Side-chain swaps in a nanobody against a Penicillium gag domain protein

The target was a retrotransposon gag domain-containing protein from Penicillium, possibly a single domain of it: MGDVTKEIFVSYTVFKKKLEQTFGDIDAARTAERRLNRLRQTGSASVYAAEFQQIISHLDFDDDTYIWLFERGLKEDVKDELIRVDRPDELHKIIELAVKFDNRLYKRKLQRRELRQGGSR

The starting binder was a nanobody of 122 residues: QVQLVESGGGVVQAGGSLRLSCAASGSISSIATMAWYRQAPGNVRRLVAAINSARNSINYEDSVRGRFTISRDNAENTVSLQMNSLKPEDTAIYYCNVITYDDRTGDFSFSWGQGTQVTVSS

Structure prediction before any mutation:
């Protein structure tokens, strides 16, 4: 009661234990592996990255493995942009670059549409 | 599907050595990563050492660097972990992990061994 911090800590610990027991680490990890195998960027890289990060929260691989898996699922034009630069060794920085390049590619696509629509007038 | 057979675990005194081995068999396309992970009682599974052929890298957990050596025999599709200067905190179940990639379908597969116990007594 006067131990609000203690109650939060105990509740967090109990919640974590129940999550591990309820899902079963093997089943959750196998499900995450299957989802990751199918995950591809079909729209924006930021949506893809958010889904990727949610899936890997259930896995225990190293950063080099995650970088390789993340890059494999990107659209080819985003991959092409990543090849052209010195790439960081950290997953979160790779994600930032992928989102940056994807946004730039999308902006150029919109500019090309505007030129076509203006020309067809 | 890839099948993994782990061996080499056991009980050893602190300061001793063990060599773990993991042989991969079955439908093996291209091996992207071979690794060892470990799980101590009450803890999550954590990386010990990994060979990532796709990125040409070998990575070690900080606490094992200089004491453990991961190696791969591509002809036998075997990954080994030489563990020297063992400490009681190295006590855990050690798991072999292999990630393969199918060039034709673009699919990858995760394979885990059943685990081998390593116990280091003081």
């Amino acid at each position: 009661m006067g131990d609000v911090t203690k109650e939060i800590f105990v509740s967090y610990t109990v919640f974590k234990k129940k999550l591990e027991q309820t899902f079963g680490d093997i089943d959750a990890a196998r499900t995450a592996e299957r989802r990751l195998n199918r995950l591809r960027q079909t729209g924006s890289a930021s949506v893809y990255a958010a889904e990727f990060q949610q899936i890997i929260s259930h896995l225990d691989f190293d950063d080099d493995t995650y970088i390789w898996l993340f890059e494999r699922g990107l659209k080819e034009d985003v991959k092409d942009e990543l090849i052209r630069v010195d790439r960081p060794d950290e997953l979160h920085k790779i994600i930032e670059l992928a989102v940056k390049f994807d946004n730039r590619l999308y902006k150029r696509k919109l500019q090309r549409r505007e030129l076509r629509q203006g020309g067809s007038r | 599907q890839v099948q993994l057979v782990e061996s080499g675990g056991g009980v050893v005194q602190a300061g001793g050595s063990l060599r773990l081995s993991c042989a991969a068999s079955g439908s093996i396309s291209s091996i992207a990563t071979m690794a060892w992970y470990r799980q101590a009682p009450g803890n999550v599974r954590r990386l010990v050492a990994a060979i990532n052929s796709a990125r040409n890298s070998i990575n070690y957990e900080d606490s094992v660097r200089g004491r453990f050596t991961i190696s791969r025999d591509n002809a036998e599709n075997t990954v080994s972990l030489q563990m020297n200067s063992l400490k009681p905190e190295d006590t855990a179940i050690y798991y072999c992990n292999v990630i393969t990639y199918d060039d034709r379908t673009g699919d990858f597969s995760f394979s885990w061994g059943q685990g081998t116990q390593v116990t280091v007594s003081s």

Residues are numbered sequentially along each chain, not by an antibody scheme. The site on the target comprised a loop carrying Asp60, Phe61 and Asp62, the following helix from Asp64 to Arg72, and a helical stretch bearing Glu33 and Asn37. The nanobody met it with all three binding loops (CDR1 to CDR3) and part of its framework. Every structure and every effect on binding described here was computed by a predictive model, not measured. Each mutant was built from, and compared with, the best design so far, called the incumbent.

The first mutant combined Ser57→Ala in CDR2 with Gly106→Asp and Phe110→Trp in CDR3. On the target, Ser57 had hydrogen-bonded to Asp64, the Gly106 backbone had bonded to Arg72, and Phe110 had rested against Glu33, Phe61 and Leu69. Predicted binding was weaker, and the starting design stayed. No reliable pose emerged, so the lost hydroxyl, added charge and larger ring all remained possible causes.

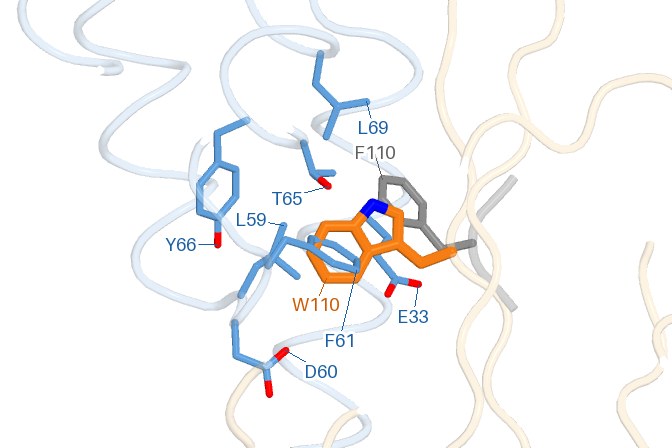
Phe110→Trp laid onto the earlier pose near target Glu33, Phe61 and Leu69, with the old side chain gray, the new one orange and target residues blue. Here and below, any dashes link polar atoms that lie close in one sampled model; the description keeps to bonds found in a majority of the models.

Next came Ala32→Asp in CDR1, where the alanine had touched target Trp68. The swap was predicted to destabilize the complex and was dropped. The model could not place this mutant with confidence, leaving the cause unclear.

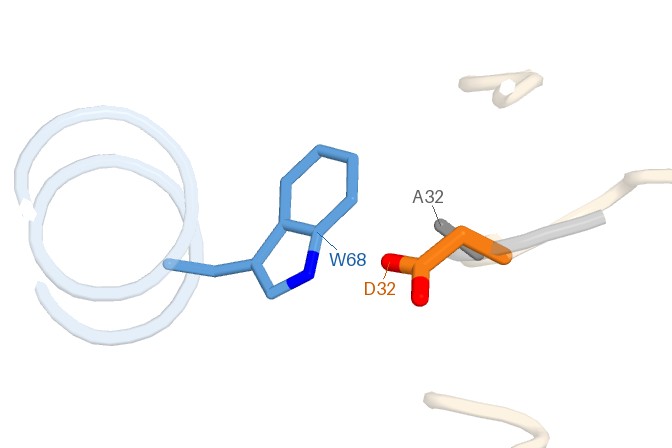
Ala32→Asp laid onto the earlier pose beside target Trp68.

Ile99→Val and Phe108→His were paired in CDR3. Ile99 had leaned on target Phe61, while Phe108 had nestled among target Asn37, Trp68, Leu69 and Arg72, its backbone bonded to Asn37. The pair was predicted to impair binding and was discarded. There was no trustworthy pose, but both swaps reduced hydrophobic surface, which plausibly loosened the packing.

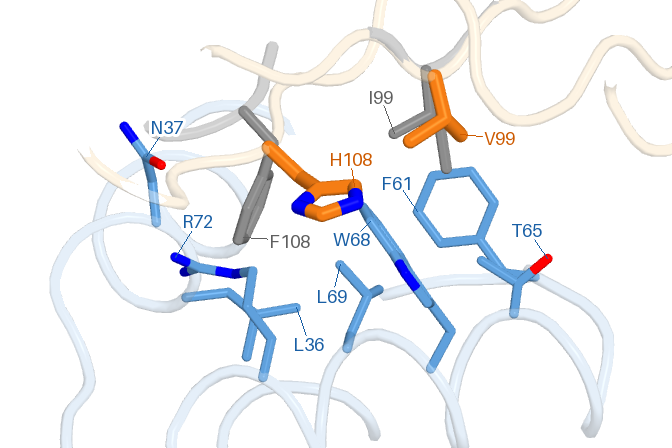
Ile99→Val and Phe108→His laid onto the earlier pose near target Phe61, Trp68 and Leu69.

Asp107→Gly removed a CDR3 side chain that had only grazed target Asn37 and Arg40. The modelled interface improved, and this mutant became the incumbent. Glycine was just as marginal a contact, so the contacts did not explain the gain. Its flexible backbone may have helped the loop settle.

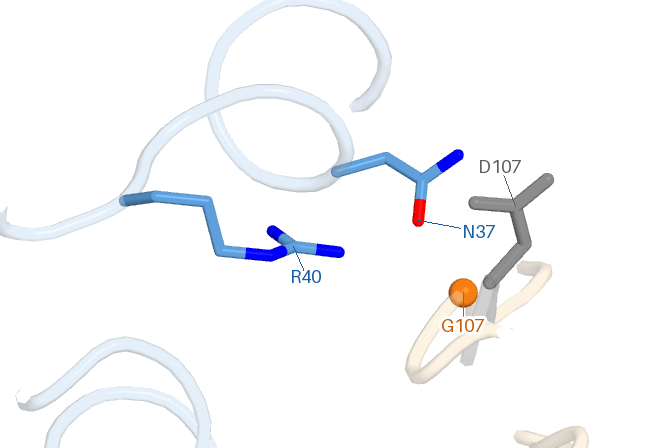
Asp107→Gly near target Asn37 and Arg40.

Asn59→Asp in CDR2 was tried with Phe108→Arg. In the new incumbent, Asn59 had hydrogen-bonded to target Asp62, and Phe108 had lain against target Asn37 and Leu69. Predicted binding was much weaker, and neither swap was kept. No dependable pose was found. Either swap could have been costly, since one set an acid beside an acid and the other put a charge against leucine.

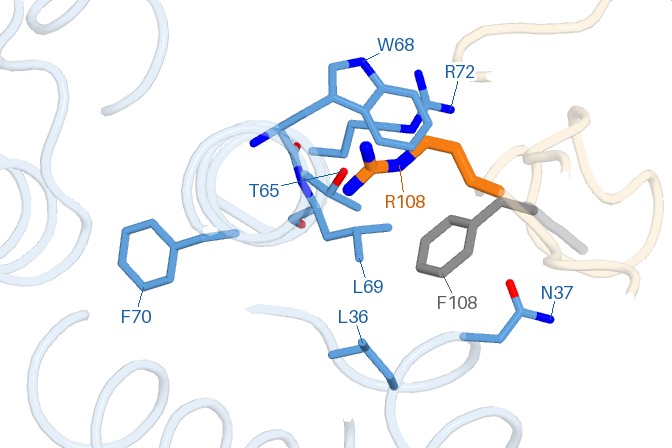
Phe108→Arg laid onto the earlier pose near target Asn37, Trp68, Leu69 and Arg72.

Another CDR3 mutant carried Tyr101→Phe and Gly106→Asp. Tyr101 had pressed on target Trp68 and Arg72, and the Gly106 backbone had bonded to target Arg40. The pair was predicted to be harmless but no real advance, so the incumbent stayed. Phenylalanine preserved the packing, suggesting that the hydroxyl was dispensable. Asp106 kept the backbone bond and added salt bridges to target Arg40 and Arg72. Exposed salt bridges often barely repay the cost of displacing water, which may have applied here.

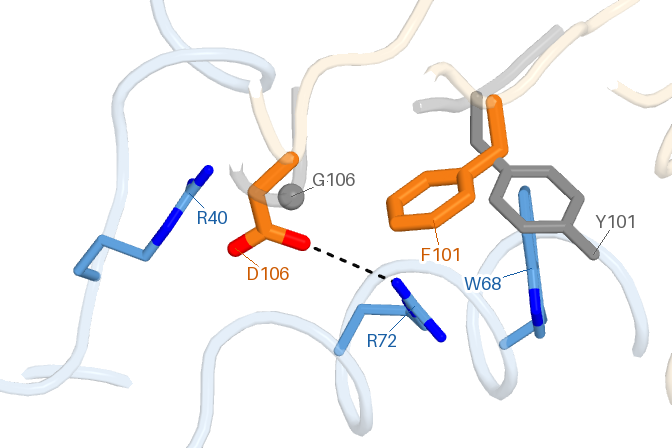
Tyr101→Phe and Gly106→Asp with target Arg40, Trp68 and Arg72.

Tyr101→Phe then appeared with Thr33→Arg in CDR1 and Ser53→Glu in CDR2. Tyr101 had met target Trp68 and Arg72, Thr33 had brushed target Thr65, and Ser53 had no lasting contact. The trio was predicted to stabilize the complex and was carried forward. Arg33 formed a salt bridge with target Asp62, hydrogen-bonded to Thr65 and packed against Phe61 and Thr65. Phe101 kept the tyrosine's partners, and Glu53 found none. A long, positive side chain reaching the acidic loop was the likeliest explanation, although it was not tested alone.

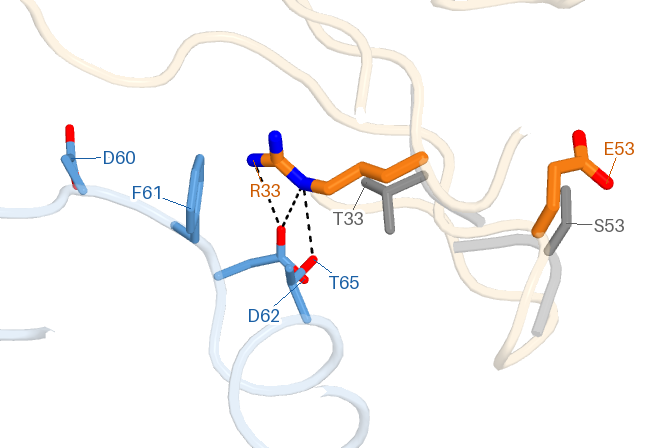
Thr33→Arg and Ser53→Glu, with target Phe61, Asp62 and Thr65.

Arg33→Ile was combined with Asn52→Ser in CDR2. Arg33 had engaged target Phe61, Asp62 and Thr65, and Asn52 had also hydrogen-bonded to Thr65. The modelled interface deteriorated, and the incumbent was retained. Ile33 lay against target Thr65 and Trp68, while Ser52 scarcely reached target Asp64. Hydrophobic contact apparently could not replace the lost polar bonds.

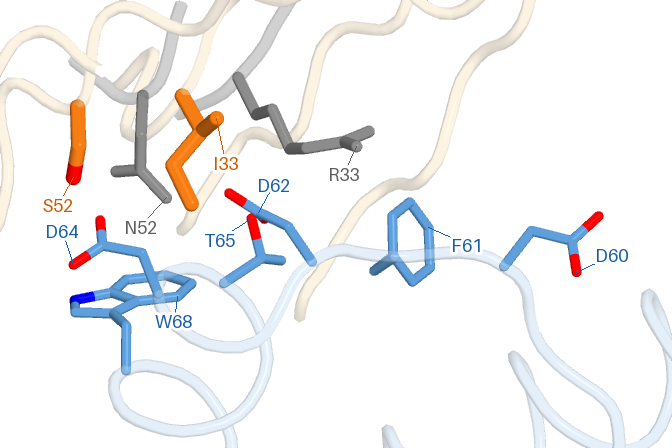
Arg33→Ile and Asn52→Ser near target Asp62, Asp64, Thr65 and Trp68.

In CDR1, Ile31→Leu accompanied Ala32→Asp. Ile31 had no stable partner, and Ala32 had touched target Trp68. Predicted binding was stronger, making this the incumbent. Leu31 made no lasting contact either, and Asp32 still lay against Trp68. Over in CDR3, however, Asp103 gained a salt bridge to target Arg72, and Gly106 recovered a backbone bond to target Arg40 that had lapsed when Arg33 and its companions were adopted. The benefit may therefore have been indirect. Ala32→Asp alone had been unfavorable in the starting design, so its effect seemed to depend on the surrounding sequence.

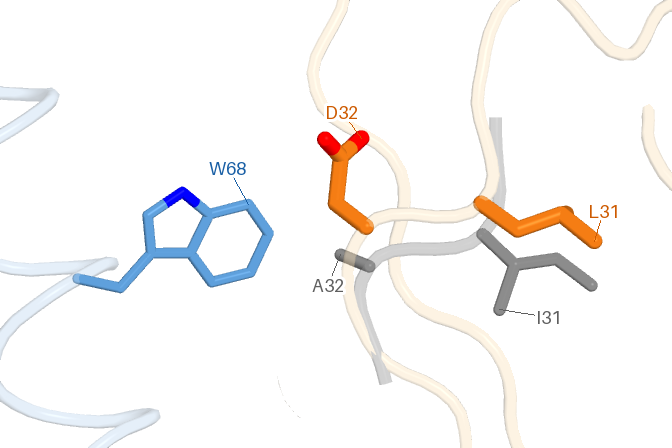
Ile31→Leu and Ala32→Asp near target Trp68.

Asn52→Ser was then tested by itself, at the residue that had hydrogen-bonded to target Thr65. It was predicted to be very harmful and was rejected. Ser52 only skimmed target Asp64, and the binder's Ser57 and Asn59 lost their packing against target Asp64 and Asp62, respectively. Serine was probably too short to reach Thr65 and hold CDR2 in place.

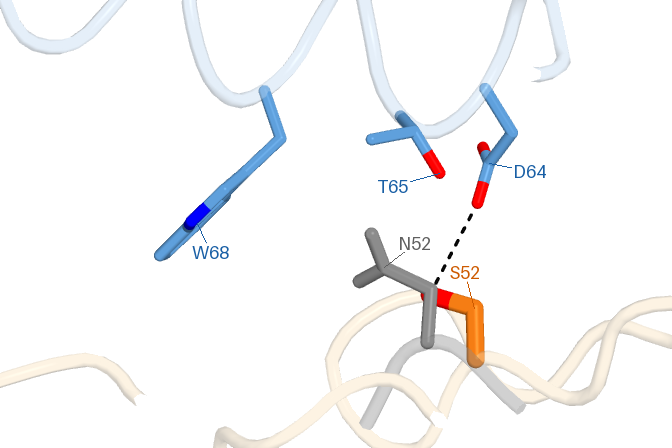
Asn52→Ser near target Asp64, Thr65 and Trp68.

Phe110→Arg replaced the CDR3 ring that had sat against target Glu33 and Phe61. The modelled interface deteriorated sharply, and the phenylalanine stayed. Arg110 touched Phe61 but formed no salt bridge with Glu33. The whole pose shifted, and framework Tyr37 lost its hold on target Asp60 and Phe61. Despite the nearby acid, this position seemed to need hydrophobic packing.

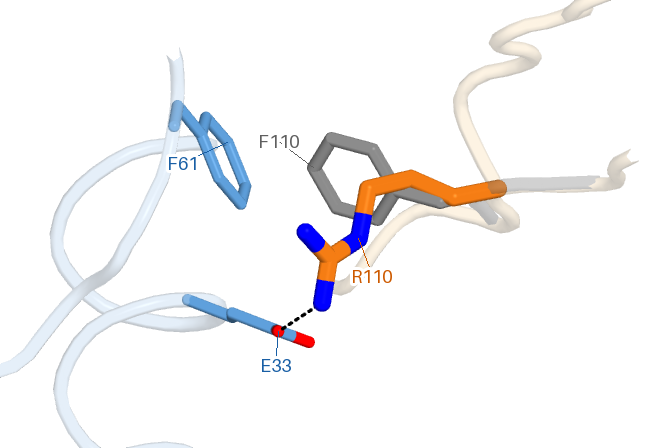
Phe110→Arg with target Glu33 and Phe61, the old binder laid onto the new pose.

Thr105→Asp altered a CDR3 residue at the fringe of target Arg40. Predicted binding was essentially unchanged, and the swap was not adopted. Aspartate stayed equally peripheral, presumably too distant for its charge to help.

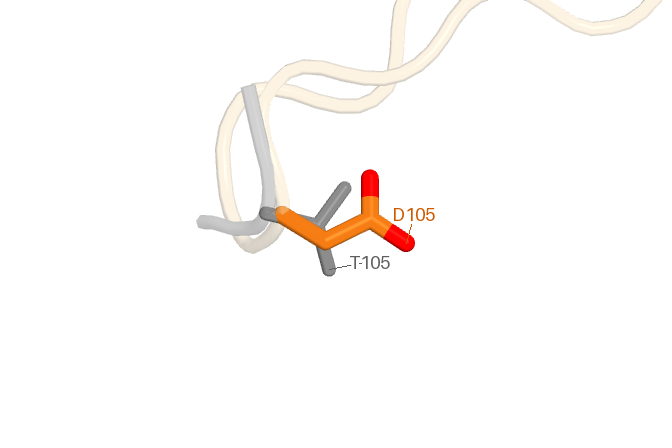
Thr105→Asp, with no target residue near enough to be drawn.

Arg55→Tyr in CDR2 came with Thr105→Leu and Phe110→Leu. On the target, Arg55 had bridged to Asp64 and lain along Ile67 and Trp68, close to the like charge of Arg87. Thr105 had grazed target Arg40, and Phe110 had met target Glu33 and Phe61. The set was predicted to impair binding and was left behind. Tyr55 kept the packing, extended it to target Arg87, and hydrogen-bonded to target Glu71 and the Trp68 backbone. Leu105 had no steady partner, and Leu110 kept the ring's neighbors. The lost salt bridge or the smaller side chain at 110 may have outweighed the new bonds.

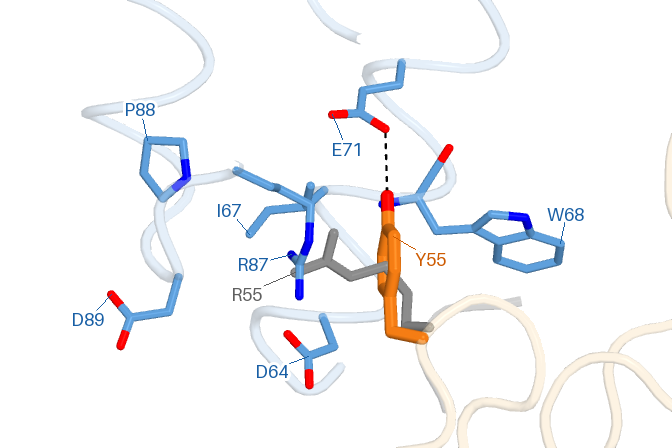
Arg55→Tyr among target Asp64, Ile67, Trp68, Glu71 and Arg87.

Phe108→Thr put a small polar residue where the ring had contacted target Trp68, Leu69 and Arg72. Predicted binding was weaker, so the incumbent stood. The backbone bond to target Asn37 survived but the packing vanished, suggesting that the ring mattered in its own right.

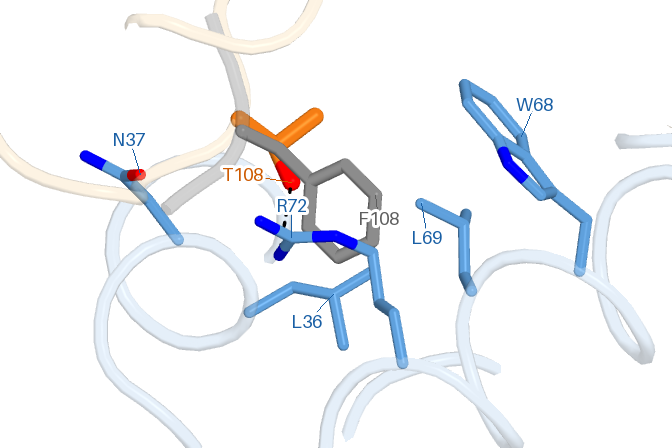
Phe108→Thr near target Asn37, Trp68, Leu69 and Arg72.

Arg33→Val was joined by Ala50→Arg and Arg55→Leu in CDR2. Arg33 had bonded to target Asp62 and Thr65, Ala50 had barely reached Asp62, and Arg55 had paired with target Asp64. The combination was predicted to destabilize the complex greatly and was discarded. Arg50 bridged to both aspartates and bonded to Thr65, while Val33 and Leu55 offered only packing, both touching target Trp68. The binder's Asn52 also lost its bond to Thr65. Supplying the charge from another position apparently did not reproduce the original network.

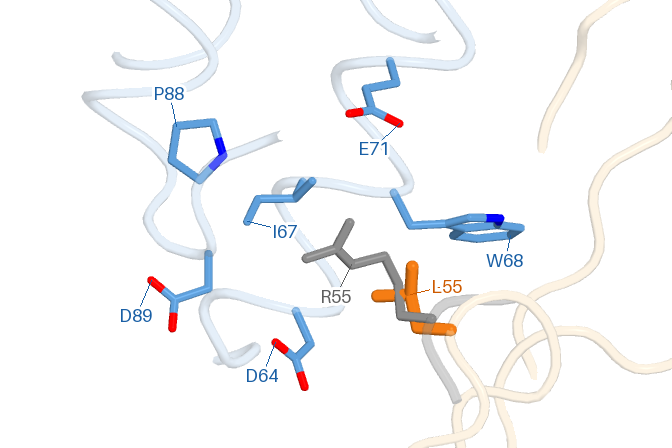
Arg55→Leu near target Asp64, Ile67 and Trp68.

Gly106→Glu and Phe108→Tyr were made together. The Gly106 backbone had bonded to target Arg40, and Phe108 had rested on target Trp68, Leu69 and Arg72. Predicted binding was far weaker, and both were dropped. Glu106 had no lasting contact, Tyr108 no longer packed against Leu69, and the binder's Asp103 lost its bridge to Arg72. The longer acid or the added hydroxyl may have displaced the loop.

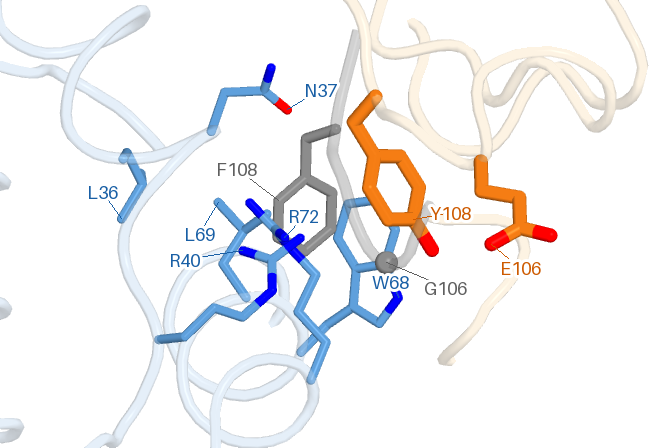
Gly106→Glu and Phe108→Tyr near target Arg40, Trp68, Leu69 and Arg72.

Arg33→Thr restored the original CDR1 residue, alongside Phe101→Trp. Arg33 had bonded to target Asp62 and Thr65, and Phe101 had lain on target Trp68 and Arg72. The pair was predicted to be severely harmful, and the incumbent remained. No convincing pose was obtained. Threonine could not supply the salt bridge, but the bulkier tryptophan may also have contributed.

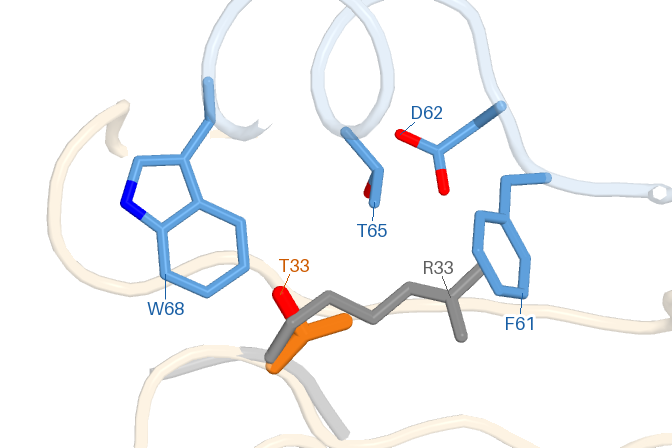
Arg33→Thr laid onto the earlier pose near target Phe61, Asp62 and Thr65.

The best design overall carried Ile31→Leu, Ala32→Asp, Thr33→Arg, Ser53→Glu, Tyr101→Phe and Asp107→Gly. Its predicted binding was far stronger than that of the starting design, although the modelled interface was only moderately confident.

Its sequence was: QVQLVESGGGVVQAGGSLRLSCAASGSISSLDRMAWYRQAPGNVRRLVAAINEARNSINYEDSVRGRFTISRDNAENTVSLQMNSLKPEDTAIYYCNVITFDDRTGGFSFSWGQGTQVTVSS

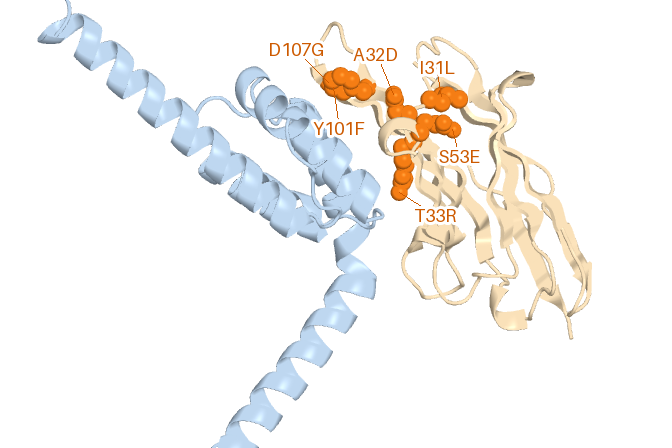
The whole final complex, with the target pale blue, the binder pale orange and the side chains that differ from the start as orange spheres.

The predictions favored a binder that met the target's acidic patch with well-placed polar side chains: Arg33 for target Asp62, Arg55 for Asp64, and Asn52 for Thr65, supported by Ser57 and Asn59. Evidence was clearest for Asn52, since the arginines were only changed alongside other residues. The target's Phe61, Trp68 and Leu69 called for hydrophobic packing from Ile99 and the rings at 101, 108 and 110. Framework Tyr37, Leu47 and Trp112 added hydrogen bonds, and glycine was preferred to aspartate at 107.

The predictions argued against shortening Asn52, trading either arginine for an uncharged residue, shrinking Phe108 or putting a charge in place of Phe110. Extra acids at 105 and 106 brought no evident gain, and new salt bridges were no guarantee of stronger predicted binding.